NAD(P)H-hydrate dehydratase minibinder: residue changes and their predicted effects

The target is NAD(P)H-hydrate dehydratase from a Planctomycetota bacterium, possibly only one domain of it.

Target sequence: MCEVFRRANGAVVLDADGLNALAEFRGGDANPLVANGSDCKRPAMIVTPHPGEMARLRAAAGMPELKGDDDETRLRVAHEYAIRSGATVVLKGHRTVVCTSDRAYINTTGNPGMATGGMGDVLTGLIAALLGQGLEPFDAGRLAAHVHGAAADLCARRVGPVGYLARDVAEHIPPALAQVISAPIGFGQ

Starting binder, 66 residues: MLSEEEIKKYVKAAKAAREIMKEAKEKGLSEEEFRERIRNNKAFKGFSEAYIELNISSILASLKSQ

Predicted complex (target, then binder):
Amino acid sequence: MCEVFRRANGAVVLDADGLNALAEFRGGDANPLVANGSDCKRPAMIVTPHPGEMARLRAAAGMPELKGDDDETRLRVAHEYAIRSGATVVLKGHRTVVCTSDRAYINTTGNPGMATGGMGDVLTGLIAALLGQGLEPFDAGRLAAHVHGAAADLCARRVGPVGYLARDVAEHIPPALAQVISAPIGFGQ
Amino acid sequence: MLSEEEIKKYVKAAKAAREIMKEAKEKGLSEEEFRERIRNNKAFKGFSEAYIELNISSILASLKSQ
Repeated sequence: MCEVFRRANGAVVLDADGLNALAEFRGGDANPLVANGSDCKRPAMIVTPHPGEMARLRAAAGMPELKGDDDETRLRVAHEYAIRSGATVVLKGHRTVVCTSDRAYINTTGNPGMATGGMGDVLTGLIAALLGQGLEPFDAGRLAAHVHGAAADLCARRVGPVGYLARDVAEHIPPALAQVISAPIGFGQ
Repeated sequence: MLSEEEIKKYVKAAKAAREIMKEAKEKGLSEEEFRERIRNNKAFKGFSEAYIELNISSILASLKSQ
């Protein structure tokens, strides 16, 4: 379980398996993200929960349930957890939210056909790659959510609105990323 | 911490971006036309140039993949 943590450029990316493990630890020194007693510095953290995982993380932190799946509720859910945890939160779903304590992004790319096995692994891998290229966590999360959804939109048109797989989306990431990079894009606010 | 006003600002911008993307697809707007739609939309007032350009890039990527 701890081996599913991915480390890039001094940051840690948590996917579904890592999030489930954190929910089971309930805090304390056994948490693999907590530095051992001789080194108190924690690495920067980015978490990629889907709504069910987000609810479990919030519950484990003693936070109340917020009902609703609209953009405002999803942003509040992610923002509150980002404040509590110090992590960048990538709340997956219909419109992925990327949030820190003081910055936010609501993603507009993507389509319903993305609800297939392995799709979260593609996103987590893309985030890790962008962190390795030097992007700070919020920018890595924003760009990854955008590119991942854009690649899936390409799949929906070329393969069909349903039925494409996570590996099909992964194959479309390079052309989706090229489209973004060819525009004058800053990663600031 | 994001204020209540900031939260609503992000939500409004995301809704406006989706509406402009839909219009651009339906009417075949040129790049120049939808850039003006976003830049003139009140929902993007007060956002940084970088944030606006990311939203423009999202729409362009979606349109060019047709």

Every structure and every outcome below was computed by a model, and none was measured in a lab.

The first variant changed one residue in the binder's first helix, Val11Asp. Its predicted grip on the target was loosened. Val11 had packed against the target's Asp71 and Glu72. The model gave no reliable placement for the variant, so its new contacts can't be read. The likely reason is charge: an aspartate here would sit beside two residues that are already negative. Val11 stayed.

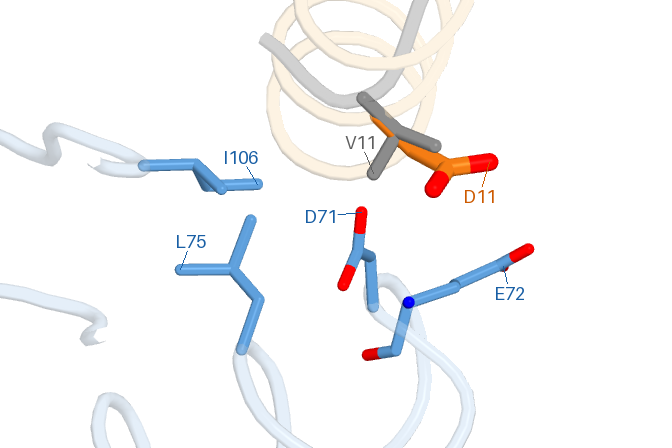
Close-up of Val11Asp with the target's Asp71, Glu72, Leu75 and Ile106; the old side chain is gray, the new one orange and the target's residues blue. The close-ups each come from a single predicted structure, whose polar contacts are dashed; the discussion ignores those that don't recur across predictions.

Next came Leu2Glu, in the loop at the start of the binder. Predicted binding was impaired. Leu2 had packed on the target's His79, Asp102 and Arg103, while its backbone hydrogen-bonded to His79 and to the backbone of Ser101. The variant's pose was too uncertain to show which of these survived. Presumably a charged side chain was a poor replacement for a greasy one in that packing. Leu2 was kept.

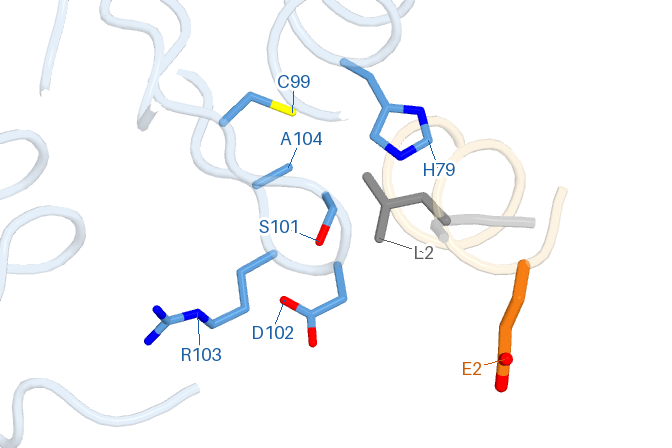
Close-up of Leu2Glu, laid onto the earlier design's pose, with the target's His79, Ser101, Asp102 and Arg103.

The third variant carried two changes in the first helix, Tyr10Trp and Ala17Gln. It was predicted to bind less well than the best design so far, which was still the starting one. Tyr10 had packed on the target's Ala104, and Ala17 had only grazed Thr108. With no trustworthy pose, the contacts don't explain the drop, and the two changes can't be separated. Neither was carried forward.

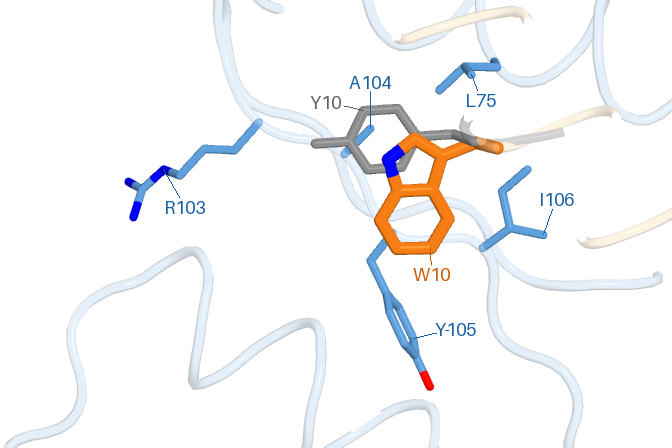
Close-up of Tyr10Trp with the target's Leu75, Arg103, Ala104, Tyr105 and Ile106.

Another pair followed: Leu2Arg in the opening loop and Ser57Trp in the third helix. The complex was predicted to form far less readily. Leu2 had the packing and backbone bonds described above, while Ser57 had made only slight contact with the target's His146 and Val180. Again the predicted pose was unreliable. Arginine brings a charge and tryptophan a lot of bulk, and either could be to blame. Both were dropped.

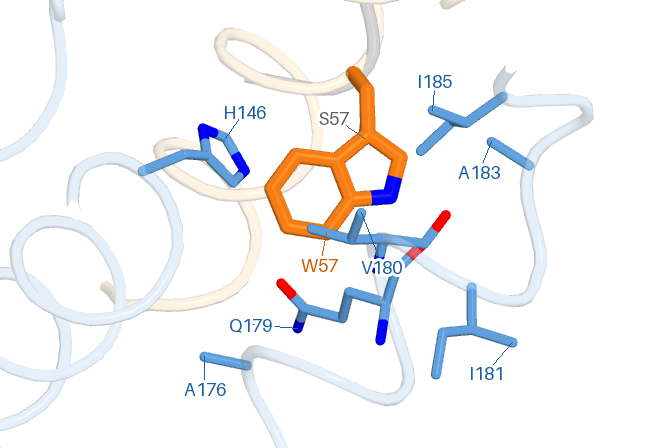
Close-up of Ser57Trp, laid onto the earlier design's pose, with the target's His146, Val180, Ala183 and Ile185.

Then Ser58Val was tried alone, also in the third helix. The predicted grip was loosened. Ser58 had hydrogen-bonded to the target's His146, and valine's side chain can't form such a bond. It is also bulkier, so size may matter as much as the lost bond. The variant's own contacts couldn't be read with confidence. Ser58 remained for now.

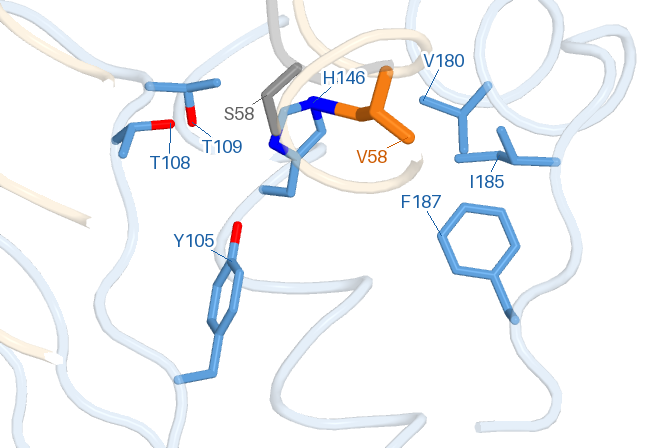
Close-up of Ser58Val with the target's Tyr105, Thr108, His146 and Val180.

Ala61Leu, further along the same helix, came next. Predicted binding was preserved, at about the same level. Ala61 had lightly touched the target's His146, Ala150 and Gln179; Leu61 packed properly on Ala150 and Gln179, and the binder's Ser62 gained a hydrogen bond to Asp153. The contacts don't show why this extra contact brought no benefit. With no gain, the change wasn't carried forward.

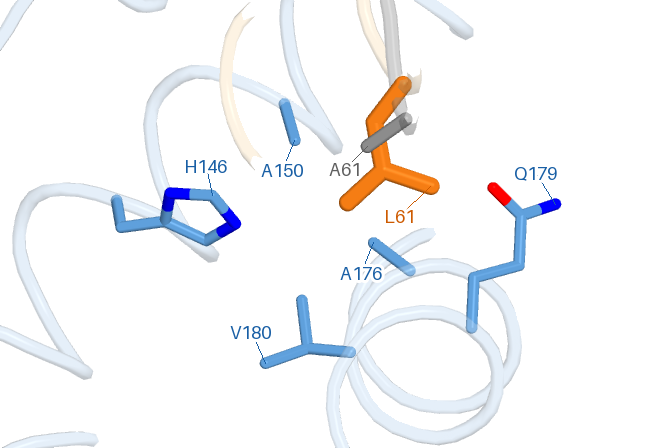
Close-up of Ala61Leu with the target's His146, Ala150, Gln179 and Val180.

The next variant combined two third-helix changes, Ala50Ser and Ser57Glu. It was predicted to outperform the best design so far. Ala50 had packed on the target's Gly188; Ser50 instead hydrogen-bonded to Arg142 and packed on Ile185. Position 57 went from slight contact to packing on Val180, Ala183 and Ile185, probably because glutamate is longer than serine. The binder's Met1 also gained a backbone bond with Ser101, and its Glu53 now packed on Pro184. The credit can't be divided, but both changes were carried forward.

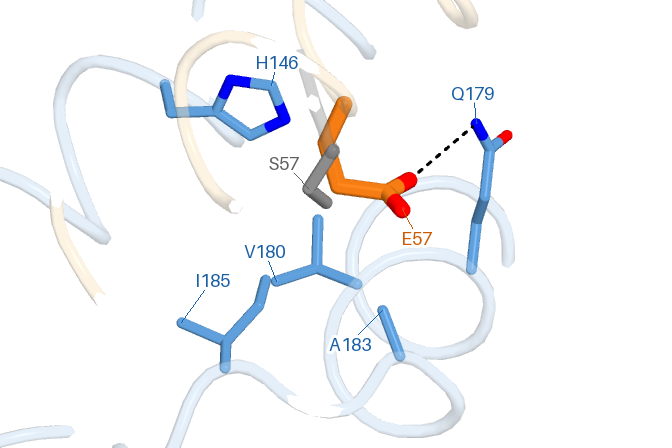
Close-up of Ser57Glu with the target's His146, Val180, Ala183 and Ile185.

On that new background, Leu54Ile was tested in the third helix. The complex was predicted to form far less readily. Leu54 had packed on the target's Tyr105, Arg142, His146 and Phe187, but Ile54 kept only Arg142 and Phe187. Elsewhere, Met1's bond with Ser101, Ser50's with Arg142 and Glu53's packing on Pro184 all disappeared, while Ser65 gained packing on Leu154. The two side chains are equally greasy and equal in size, so the difference probably lies in their shape. Leu54 stayed.

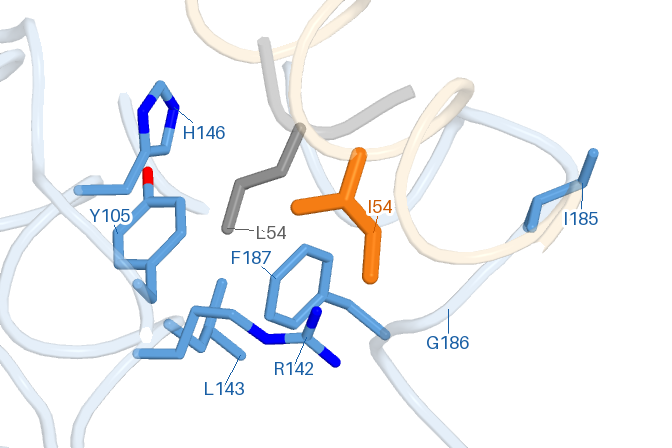
Close-up of Leu54Ile with the target's Tyr105, Arg142, His146 and Phe187.

The following variant was Glu57Gln, revisiting a recently changed position. The predicted grip was tightened. The listed contacts were identical before and after: packing on the target's Val180, Ala183 and Ile185. What changed was the charge. Those three neighbors are all uncharged and nonpolar, so a neutral side chain of similar length may simply be more at ease there. Gln57 joined the best design so far.

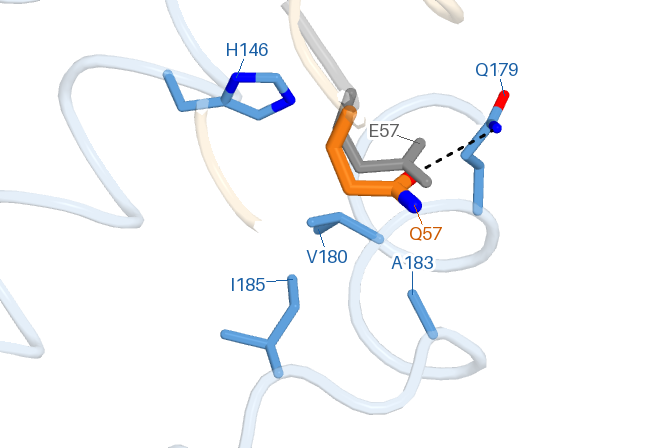
Close-up of Glu57Gln with the target's His146, Val180, Ala183 and Ile185.

Two changes came together next, Met21Ala in the first helix and Gln57Ser in the third. Predicted binding was severely impaired. Met21 had barely reached the target's Thr108, and Ala21 had no lasting contact. Ser57 was left with only slight contact to His146, Ala183 and Ile185, as might be expected of a shorter side chain. Met1's backbone bond with Ser101 and Glu53's packing on Pro184 were lost too. The pair can't be untangled, and both changes were discarded.

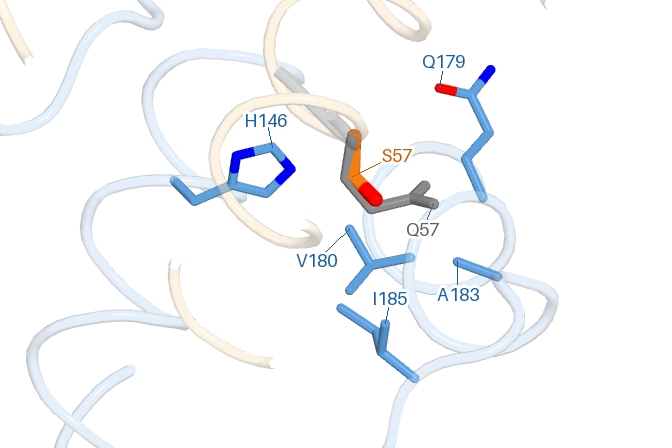
Close-up of Gln57Ser with the target's His146, Val180, Ala183 and Ile185.

Glu53Ala, in the third helix, was then paired with Gln66Met at the binder's very end. This variant was predicted to underperform the best design so far. Glu53 had packed on the target's Pro184 and Ile185; the smaller Ala53 held only Ile185. Residue 66 lost the hydrogen bond from its backbone to Arg157, and Gln57 no longer packed on Val180. Either change might be responsible. Glu53 and Gln66 were retained.

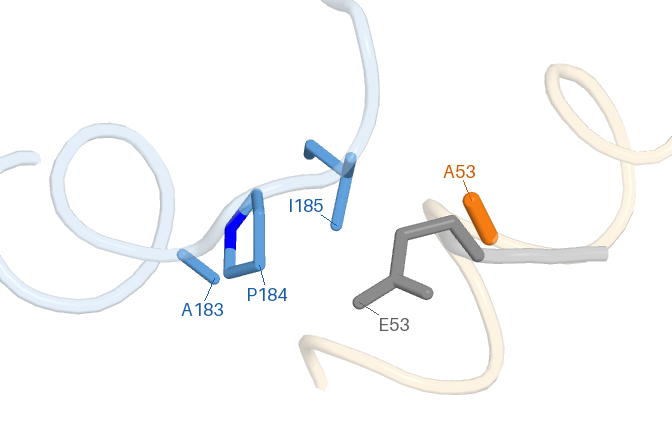
Close-up of Glu53Ala with the target's Ala183, Pro184 and Ile185.

Glu53Leu tested the same position on its own. The complex was predicted to form far less readily. Leu53 lost the packing on Pro184 and merely touched Ile185. The binder's Ser50 also lost its bond to Arg142, Ser58 its bond to His146, and Ser65 its packing on Asp153. A greasy side chain that finds so little to pack against probably gains nothing in return for the lost glutamate. Glu53 stayed.

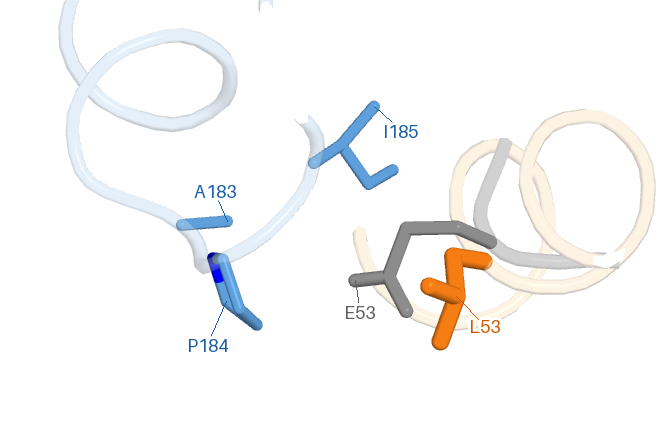
Close-up of Glu53Leu with the target's Ala183, Pro184 and Ile185.

The next pair was Leu2Asp in the opening loop and Asn55Trp in the third helix. The predicted grip was greatly loosened. Leu2 still had its packing on His79, Asp102 and Arg103 and its backbone bonds, whereas Asn55 had only brushed Tyr105. The model couldn't place this variant dependably, so the contacts don't say which change did the harm. A charge at position 2 is one plausible cause. Neither change was kept.

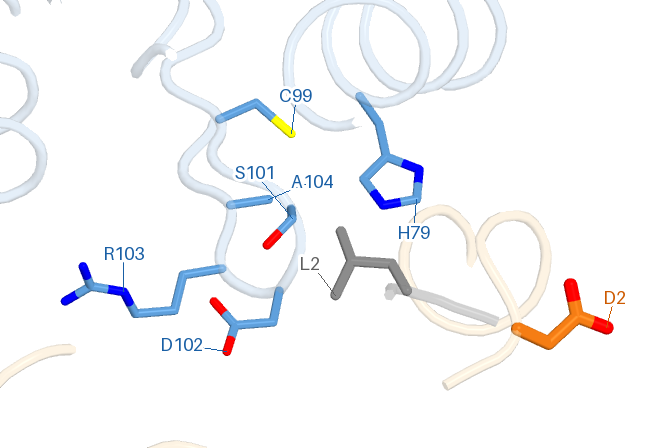
Close-up of Leu2Asp, laid onto the earlier design's pose, with the target's His79, Ser101, Asp102 and Arg103.

Position 2 came up again in Leu2Phe, together with Ser50Ala. Predicted binding was severely impaired. Phe2 still packed on the target's His79, Asp102 and Arg103, and added Ala104, but the backbone bonds to His79 and Ser101 were gone. Ala50 lost serine's hydrogen bonds to Arg142 and to the backbone of Ile185, since its side chain can't make any. Met1's bond with Ser101 also vanished, though Ile7 gained packing on Glu72. The blame can't be assigned to one change, and both were rejected.

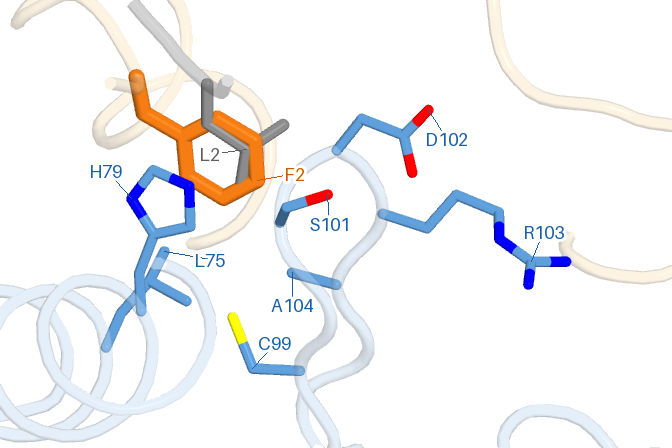
Close-up of Leu2Phe with the target's His79, Ser101, Asp102, Arg103 and Ala104.

Ser58Ala returned to a position tried earlier with valine. It was predicted to outperform the best design so far. Ser58 had hydrogen-bonded to the target's Thr108 and His146; Ala58 only lightly touched Thr108, Thr109 and His146. So those bonds were apparently dispensable, and valine's extra bulk becomes the likelier reason for its poorer result. Ala58 was carried forward.

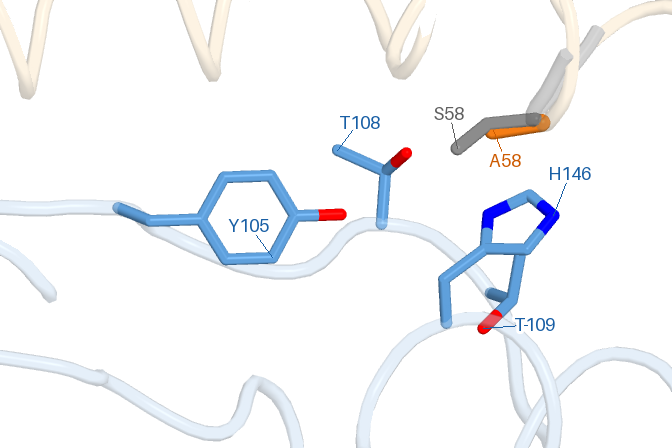
Close-up of Ser58Ala with the target's Tyr105, Thr108, Thr109 and His146.

Next, Glu4Asp in the first helix was combined with Ser65Ala near the end of the third. The complex was predicted to form more readily. Glu4 had a salt bridge with the target's Arg76 but sat close to the like-charged Glu72; the shorter Asp4 kept the bridge without that clash of charges. Ala65 lost a backbone hydrogen bond to Arg157, kept its packing on Asp153 and added Leu154. Ser50 regained a bond to the backbone of Ile185. The shares can't be separated, but both changes were adopted.

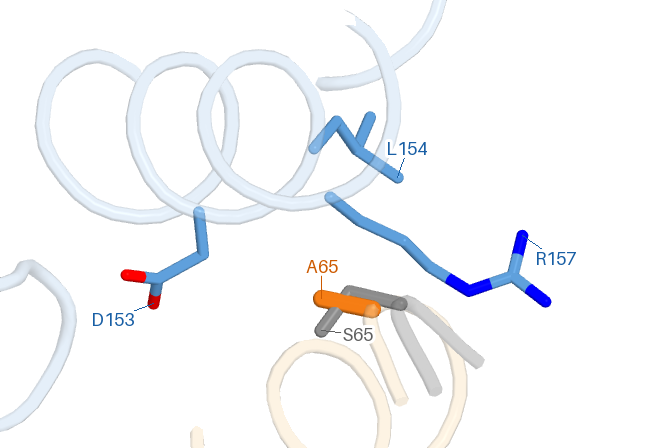
Close-up of Ser65Ala with the target's Asp153, Leu154 and Arg157.

Met21Trp, in the first helix, was made on that design. The predicted grip was greatly loosened. Met21 had barely met the target's Thr108, while Trp21 packed on Asp102 and Arg103, but the whole binder shifted. Arg18 lost its salt bridge with Asp71 and its packing on Arg95, and Ser50 its bond to Arg142. Most likely the large ring could be accommodated only by moving the binder. Met21 stayed.

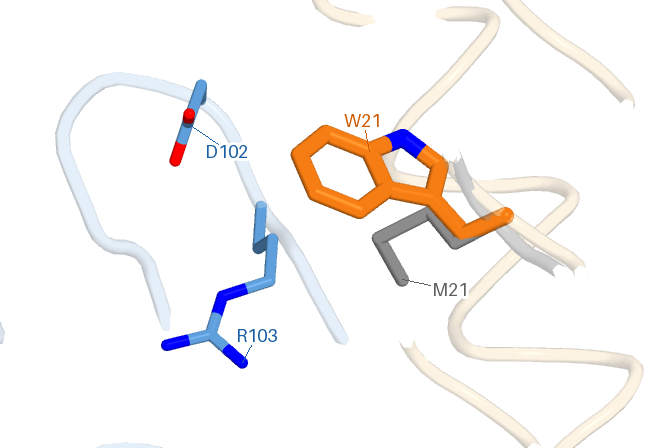
Close-up of Met21Trp, the old binder laid onto the new pose, with the target's Asp102 and Arg103.

The overall best is therefore the design carrying Glu4Asp, Ala50Ser, Ser57Gln, Ser58Ala and Ser65Ala, predicted to bind far better than the starting one.

Final binder: MLSDEEIKKYVKAAKAAREIMKEAKEKGLSEEEFRERIRNNKAFKGFSESYIELNIQAILASLKAQ

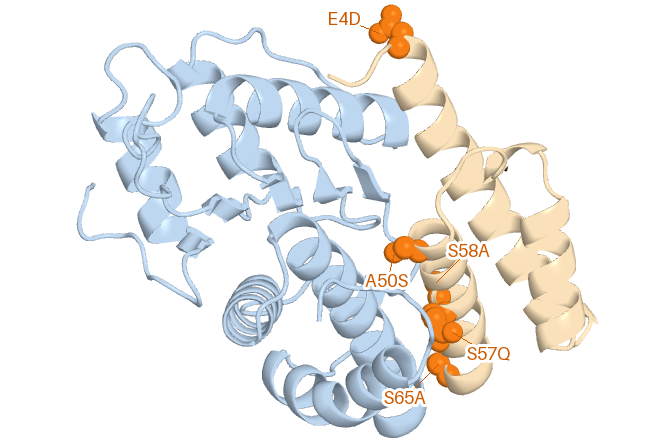
The whole final complex, with the target pale blue, the binder pale orange and the side chains that differ from the start as orange spheres.

As for what this target wants, the predictions favor leucine at position 2, against His79, Asp102 and Arg103: glutamate did worse alone, and arginine, aspartate and phenylalanine did worse in pairs. On the first helix they favor an uncharged Val11 beside Asp71 and Glu72, and an acid at position 4 for Arg76, with aspartate perhaps the better one. Arg18, never changed itself, bridges Asp71. Avoid tryptophan at position 21.

On the third helix, keep Leu54 and Glu53, and put a long, neutral, polar side chain such as glutamine at 57, near Val180 and Ala183. Keep position 58 small: alanine beat serine, and valine did worse. Serine at 50, bonded to Arg142 and Ile185, and alanine at 65 look favorable, but each was tested only alongside another change. Extra contact alone is no guide, as Ala61Leu and Met21Trp both showed.